Shaping a nanobody against a tetratricopeptide repeat protein

A lone tryptophan sits among leucines and polar side chains on a helical face of the target, a tetratricopeptide repeat protein from Oscillatoriophycideae. The binder is a nanobody, with three variable loops (CDR1 to CDR3) on a framework. All structures and binding effects here come from computation rather than measurement.

The target sequence is MAACNNAETLAPNDLNIKDSRGLVRALTGDNKGAIEDFQAFIQGTNNREAEERRQSWINDLENNQNPFTSEELDKLKKESESN

The starting nanobody is QVKLEESGGGLVQAGGSLRLSCAASGRFEIVLYLGWFRQTPGKERELVAAIQLLAGSTHYADSVKGRFTISRDNAKSTVYLQMNSLKPEDTAVYYCAALEFPEIPDYWGPGTQVTVSS

A model of the two together, with the target as the first chain:
């Protein structure tokens, strides 16, 4: 089995999976785990804007600041709705 | 689209237990995480627990670790929140929500009231 995963839909290294886990970890107070997930996202992406955004989130978490305020979550919501 | 429905809230004395259920229906197959938020009037919603639907991994806010357990029923796309050793500060409206990056909107249920009396 090429991926060692159960199925393609279960690929835990998917960048969306790292993003989603990073969000959950940050929201539940696991700042170290969130930073690790966002760093892995950065290493796997070629999108400079996405990289810079995750780096900004990482900087906040390293300073014990929560980057996922209601305002930030609202911005993410609006971006998704525009697409 | 995804529809989320909560149940199981109510009034309980401090030290007691409740079990919340979140039933998901519709086109659910792309959702990675379901979680429970809670909110008291005048405060921001806080995520208290989340579960990765396929892999089963779980995450908890520090304020509920050791007291709350999130689990799922794979066959029915249902997620549970077992709340033990309840405290008055756990009083809130509890919302079930889908948590997906980078795709928003999140899907929310209508909420269920949990009230813990001393």
């Amino acid at each position: 089995m090429a991926a060692c995963n159960n199925a393609e839909t279960l690929a835990p290294n998917d960048l969306n999976i790292k993003d989603s886990r990073g969000l959950v970890r940050a929201l539940t107070g696991d700042n170290k785990g969130a930073i690790e997930d966002f760093q892995a996202f950065i290493q796997g992406t070629n999108n400079r804007e996405a990289e810079e955004r995750r780096q900004s989130w990482i900087n906040d978490l390293e300073n014990n600041q929560n980057p996922f305020t209601s305002e930030e979550l609202d911005k993410l919501k609006k971006e998704s709705e525009s697409n | 689209q995804v529809k989320l429905e909560e149940s199981g809230g109510g009034l309980v004395q401090a030290g007691g237990s409740l079990r919340l259920s979140c039933a998901a229906s519709g086109r659910f197959e792309i959702v990675l995480y379901l979680g429970w938020f809670r909110q008291t009037p005048g405060k921001e919603r806080e995520l208290v627990a989340a579960i990765q639907l396929l892999a089963g991994s779980t995450h908890y806010a520090d304020s509920v670790k050791g007291r709350f357990t999130i689990s799922r029923d794979n066959a029915k796309s249902t997620v549970y929140l077992q709340m033990n050793s309840l405290k008055p500060e756990d009083t809130a409206v509890y919302y079930c929500a889908a948590l997906e990056f980078p795709e928003i909107p999140d899907y929310w249920g209508p909420g269920t009231q949990v009230t813990v009396s001393s």

Residues are numbered sequentially along each chain, not by an antibody scheme. At the start, binder Tyr33 lies against target Ser20, Arg21 and Val24, while binder Phe101 reaches the patch around target Trp57. Each trial mutates the current lead, the best nanobody so far.

Is Leu54Pro an upgrade or a downgrade for binding? A predicted upgrade, and it becomes the current lead. Neither residue at this CDR2 position holds a steady target contact. Elsewhere, binder Leu32 gains target Ser20 and binder Ile104 leaves target Leu76. Proline may stiffen the loop, but the contacts do not explain the gain.

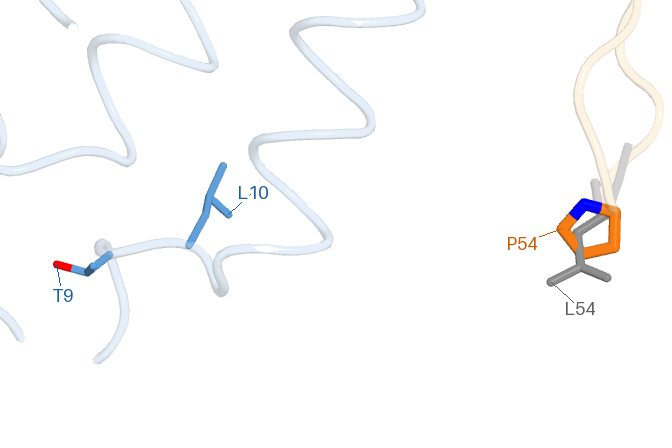
Leu54Pro is shown near target Thr9 and Leu10, with the old side chain gray, the new one orange and target residues blue. Throughout, dashed lines are the polar contacts of just the one model drawn; some don't hold up in repeat predictions, and the text doesn't count them.

Will the target be held less tightly after Ala50Leu/Phe101Tyr/Ile104Thr/Pro105Ala? Yes, far less tightly by prediction, and the set is dropped. In the current lead, CDR2 Ala50 meets target Val24, while in CDR3 Phe101 meets target Asp19, Ser20 and Trp57, and Ile104 target Leu23. The variant cannot be placed reliably, so crowding or added polarity is only a guess.

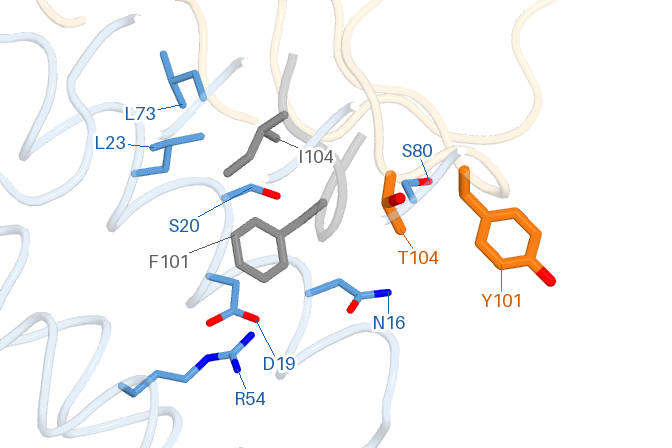
Phe101Tyr and Ile104Thr are overlaid on the earlier pose, near target Asp19, Ser20 and Leu23.

Is Tyr33His/Phe101Leu/Glu103Asp/Ile104Asn a tighter or a looser binder than the current lead? Far looser, as modelled. It replaces the rings of Tyr33 in CDR1 and Phe101 in CDR3, and makes the residue against target Leu23 polar. Lost hydrophobic packing is plausible, though no dependable pose emerges.

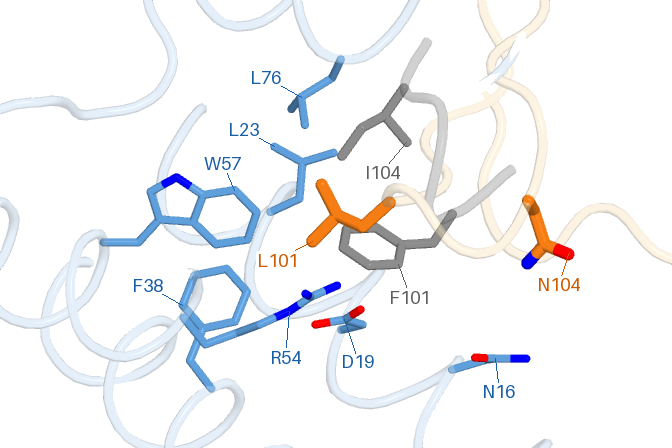
Phe101Leu and Ile104Asn appear with target Leu23, Trp57 and Leu76.

Would Tyr33Arg/Phe101Tyr/Glu103Asp/Asp106Thr disrupt binding? Yes, severe disruption is predicted. Binder Glu103 and Asp106 only graze target Ser80 and Lys77, so the changes to the well-packed Tyr33 and Phe101 are likelier causes. With the pose uncertain, none can be singled out.

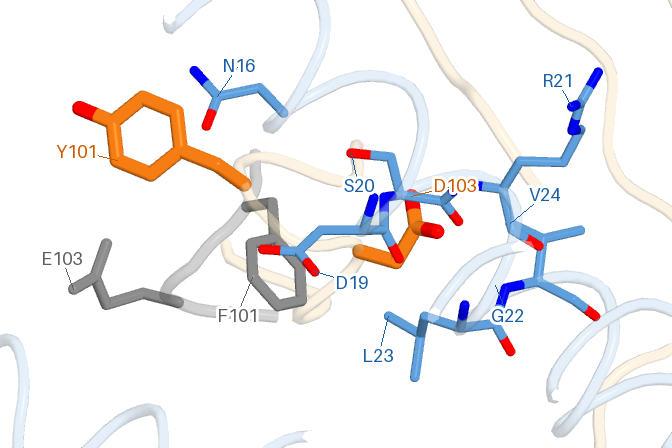
Phe101Tyr and Glu103Asp are overlaid on the earlier pose, near target Asp19, Ser20 and Leu23.

Does Phe101Ile/Pro102Gly/Ile104Leu/Pro105Gly gain or lose affinity? It gains predicted affinity and becomes the current lead. In CDR3, Ile101 nestles against target Asp19, Leu23, Trp57 and Leu76, Leu104 meets target Leu76, and the Gly102 backbone hydrogen-bonds to target Ser80. Framework Phe37 and Arg45 pick up target Leu73 and Ser70, and the binder's Leu99 backbone bonds to target Ser20. Trading rigid prolines for glycines may let the loop settle, but the credit belongs to the whole set.

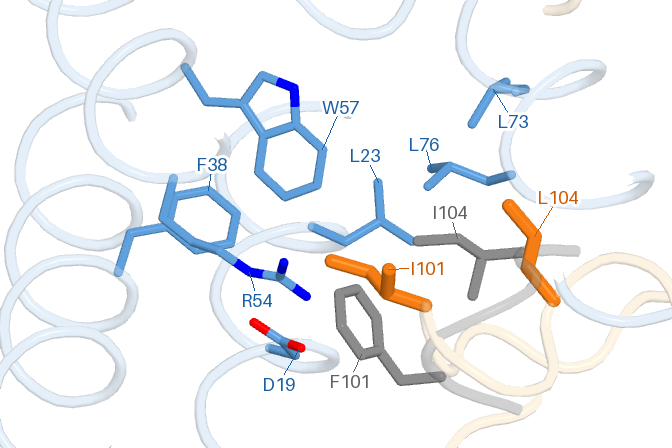
Phe101Ile and Ile104Leu appear with target Asp19, Leu23, Trp57 and Leu76.

For binding, is Leu32Phe/Gln52Ser/Leu99Tyr/Ile101Leu a step up or down? A large computed step down. In the current lead, Leu32 rests on target Asn16 and Ile17, and Leu99 on target Leu23 and Val24. Bulky rings may not fit there, although the variant gives no trustworthy pose to check.

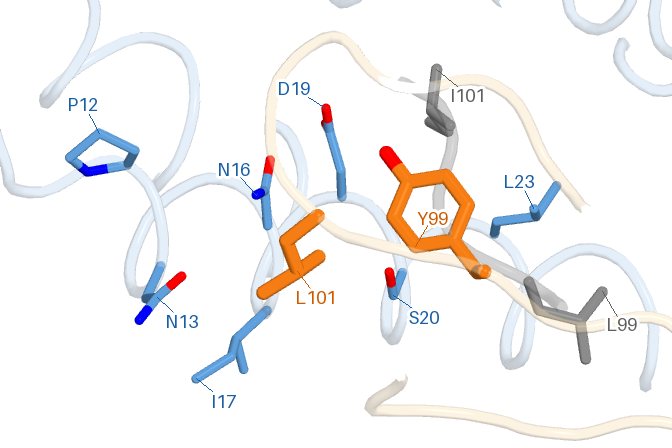
Ile101Leu and Leu99Tyr are overlaid on the earlier pose, near target Asp19, Ser20 and Leu23.

Will the grip loosen after Ile101Tyr/Leu104Gly? Yes, it is expected to loosen greatly, and the binder's placement becomes uncertain. Glycine removes the side chain covering target Leu76, while tyrosine puts a larger, polar-tipped ring where isoleucine meets target Leu23 and Trp57. Either could be responsible.

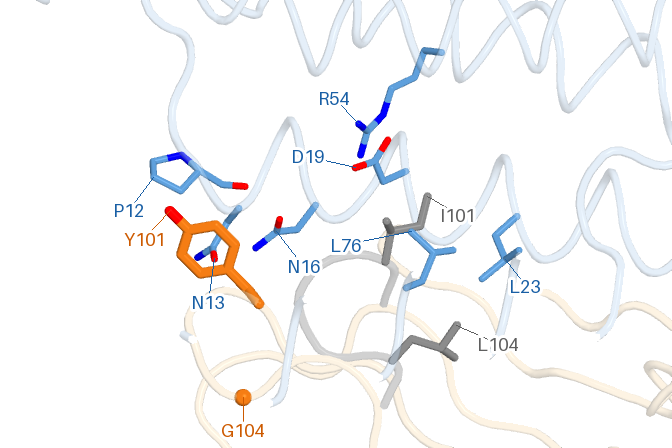
Ile101Tyr and Leu104Gly are overlaid on the earlier pose, near target Asp19, Leu23 and Leu76.

Does Glu100Leu make a tighter or a looser binder? Looser, by prediction. This CDR3 glutamate only brushes target Ser20, whereas leucine settles on target Asn16. However, neighbouring binder Leu99 loses target Leu23, so the new contact may cost a more useful hydrophobic one.

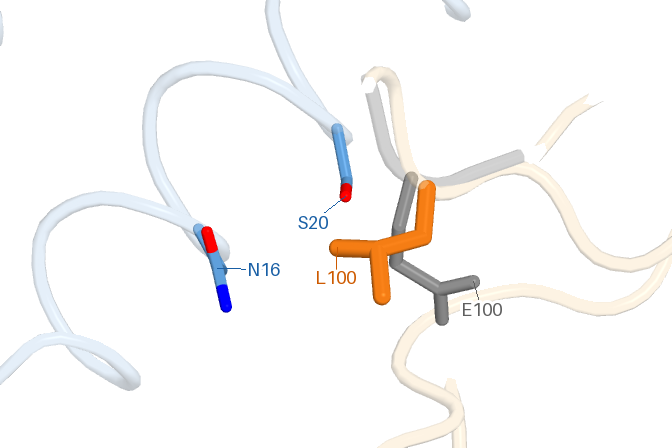
Glu100Leu appears with target Asn16 and Ser20.

Would Leu32Asp disturb binding? No, modelled binding looks about the same, and the current lead stays. The CDR1 leucine lies against target Asn16 and Ile17, while aspartate merely skims target Ile17 and Ser20. That packing seems to contribute little.

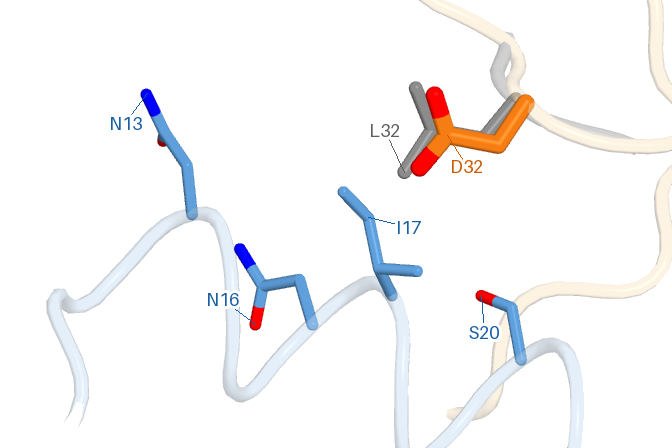
Leu32Asp appears with target Asn16, Ile17 and Ser20.

Is affinity gained or lost with Leu104Lys? A large loss is predicted, with no reliable pose. The mutation puts a charge where leucine covers target Leu76. Since it comes alone, it points to a need for hydrophobic packing at this CDR3 position.

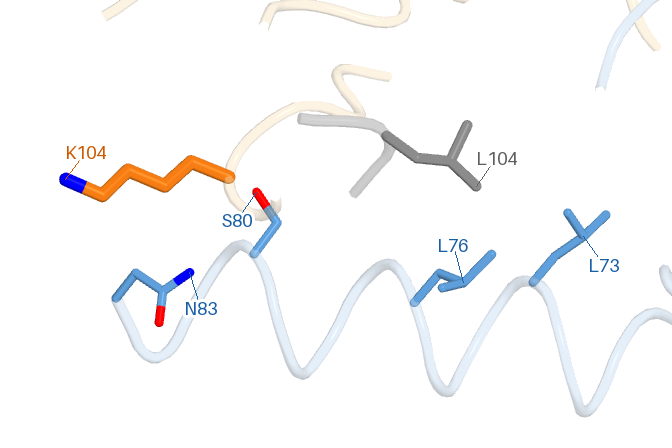
Leu104Lys is overlaid on the earlier pose, near target Leu73, Leu76 and Ser80.

What is expected of Tyr33Ser/Gln52Asn/Ile101Asp/Asp106Phe? Binding is likely impaired. The pose shifts, bringing binder Asn52 onto target Val24 and Thr28, and Phe106 onto target Leu27, Leu73 and Leu76. But Ser33 keeps only target Val24, and Asp101 leaves the patch around target Trp57, where Asp19 may repel it. These losses appear to outweigh the gains.

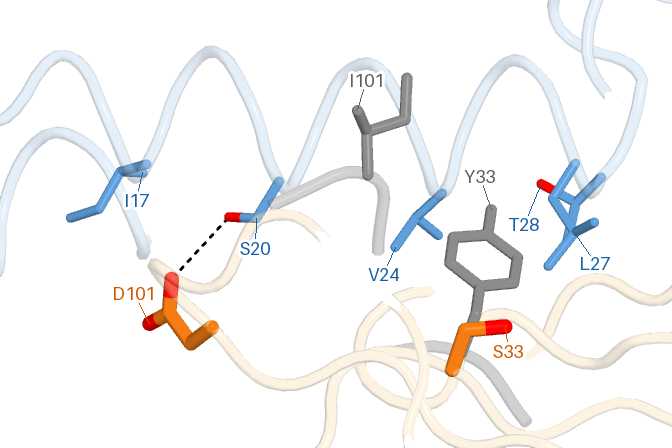
Ile101Asp and Tyr33Ser appear near target Ile17, Ser20 and Val24, with the old binder overlaid on the new pose.

Is Tyr33Thr/Ile101Gly/Glu103Arg/Gly105Asp an upgrade or a downgrade? A large downgrade in predicted binding. Binder Thr33 hydrogen-bonds to target Ser20 but lacks tyrosine's broad packing, and Gly101 has no side chain to offer target Leu23, Trp57 or Leu76. Framework contacts with target Ser70 and Thr28 also thin out, suggesting a poorer fit overall.

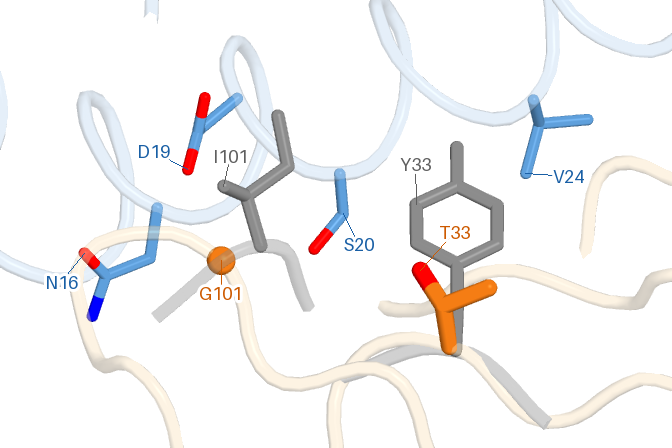
Ile101Gly and Tyr33Thr appear near target Asp19, Ser20 and Val24, with the old binder overlaid on the new pose.

Will the target be bound less tightly after Leu32Gln/Leu99Ser/Gly105Asp/Asp106Ser? Yes, much less tightly in the model, which finds no convincing pose. Serine is too small to copy binder Leu99's packing on target Leu23 and Val24, and aspartate may restrict the loop at position 105. Both are inferences.

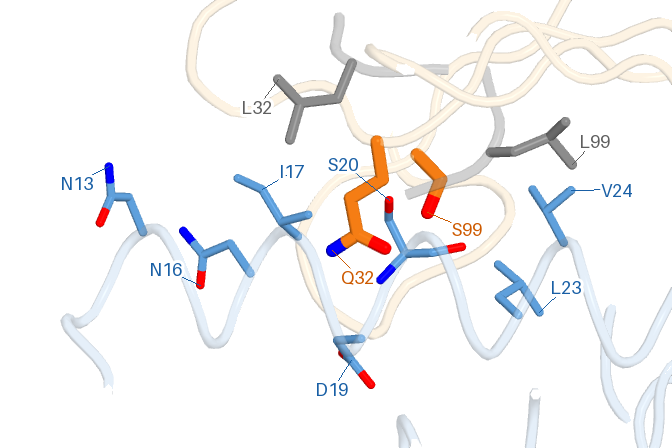
Leu32Gln and Leu99Ser appear with target Ile17, Leu23 and Val24.

Is Ser57Glu/Asp106Phe tighter or looser than the current lead? Far tighter, by prediction, and it is carried forward. Binder Asp106 only grazes target Ser80 and Glu81, whereas Phe106, in a shifted pose, lies on target Leu23 and Leu27, a nonpolar surface suited to a ring. Glu57 in CDR2 lightly touches target Arg21 and Arg25, perhaps adding charge attraction. The backbone bond to target Ser20 passes from binder Leu99 to Glu103. Neither mutation is tested alone, and Phe106 also features in an earlier losing set, so context seems to matter.

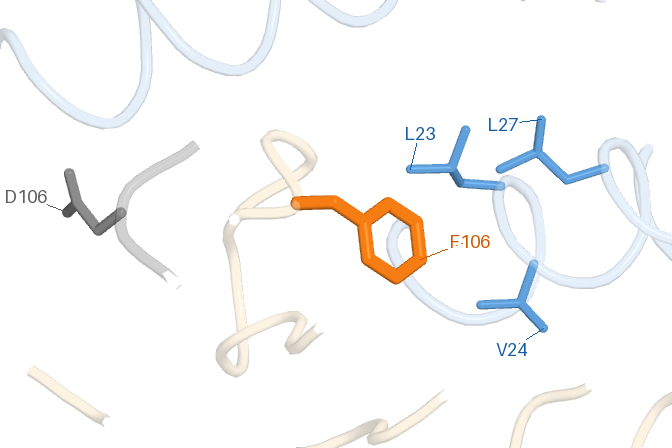
Asp106Phe appears near target Leu23, Val24 and Leu27, with the old binder overlaid on the new pose.

Would Leu32Arg disrupt binding? Yes, computed binding weakens. Arginine keeps the CDR1 contact with target Ile17, yet binder Glu103 loses its hydrogen bonds to target Ser20 and Ser80, and Gly105 its bond to target Ser80. Since aspartate is tolerated here in an earlier lead, arginine's length or positive charge may be unsettling CDR3.

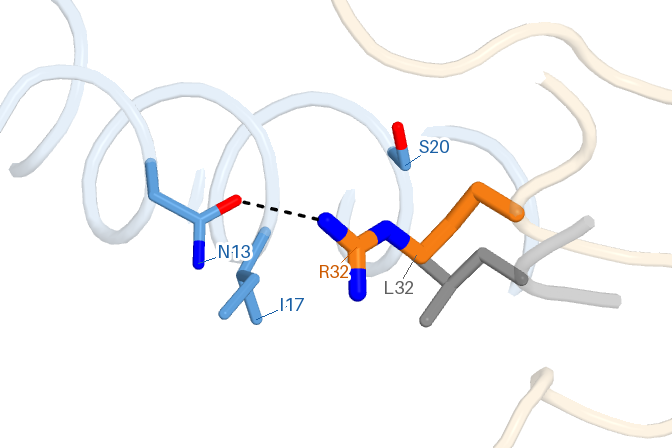
Leu32Arg appears with target Asn13, Ile17 and Ser20.

Does Leu32Phe/Tyr33Glu/Leu99Met/Phe106Leu gain or lose affinity? It loses a great deal of predicted affinity. Binder Phe32 and Met99 broaden their contacts, but Glu33 gives up target Arg21 and Val24, and residue 106 moves from target Leu23 and Leu27 to Leu73 and Leu76. The new contacts apparently cannot replace those of the lost rings.

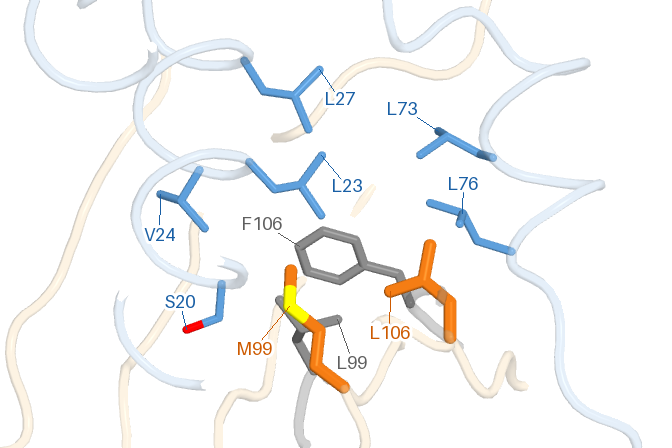
Phe106Leu and Leu99Met appear with target Leu23, Leu27, Leu73 and Leu76.

What binding outcome is expected from Tyr33Thr/Glu103Gln? Likely comparable to the current lead, which stays. Binder Thr33 retains only target Val24, and Gln103 keeps a hydrogen bond to target Ser80 but not to Ser20. New packing of binder Ile30 on target Asn6, Ala7 and Leu10 may compensate.

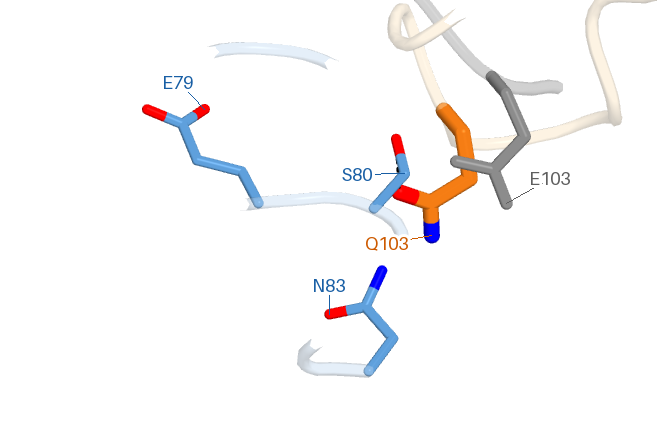
Glu103Gln appears with target Glu79, Ser80 and Asn83.

Is Tyr33Thr alone an upgrade or a downgrade? A predicted downgrade. Threonine scarcely reaches target Ser20 and Val24, the pose shifts, and framework Phe37 and Arg45 lose contacts with target Leu73 and Ser70. The ring seems to steady the pose, and Glu103Gln appears to offset its loss in the previous trial.

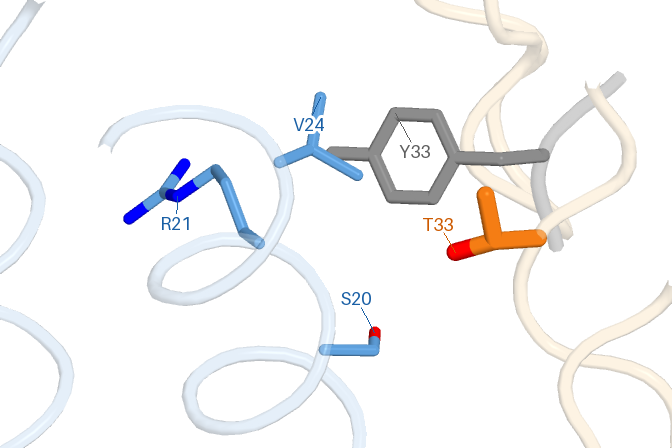
Tyr33Thr appears with target Ser20, Arg21 and Val24.

The best design overall carries Leu54Pro/Ser57Glu/Phe101Ile/Pro102Gly/Ile104Leu/Pro105Gly/Asp106Phe. Its interface is confidently modelled, and it is predicted to bind far better than the start.

Its sequence is QVKLEESGGGLVQAGGSLRLSCAASGRFEIVLYLGWFRQTPGKERELVAAIQLPAGETHYADSVKGRFTISRDNAKSTVYLQMNSLKPEDTAVYYCAALEIGELGFYWGPGTQVTVSS

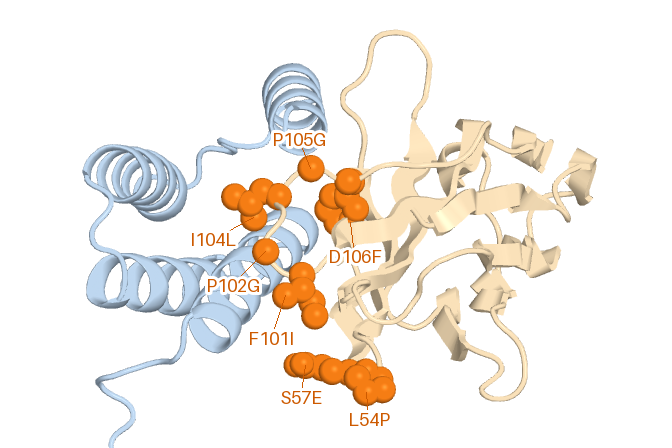
The whole final complex shows the target in pale blue and the binder in pale orange, with side chains that differ from the start as orange spheres.

What does this target want from a binder? The predictions favor hydrophobic CDR3 side chains over its leucine-rich face. Binder Leu104 ends up against target Asp19, Leu23, Trp57 and Leu76, the place Ile101 holds earlier, while Phe106 covers target Leu23 and Leu27. They also favor glycines at binder positions 102 and 105 as part of the remodelled loop, with hydrogen bonds from Glu103 to target Ser20 and Ser80 and from Gly105 to target Ser80.

Beyond CDR3, the favored design keeps the Tyr33 ring over target Ser20, Arg21 and Val24. Its framework shares the load, with Leu47 on target Val24, Leu27 and Thr28, Phe37 on target Leu73, Glu44 bonded to target Ser70, and Arg45 in a salt bridge with target Asp74. The predictions argue against lysine at binder position 104, arginine at 32, leucine at 100 and a lone change to threonine at 33. Sets that strip several packing side chains at once mostly fare badly, even when new contacts form elsewhere.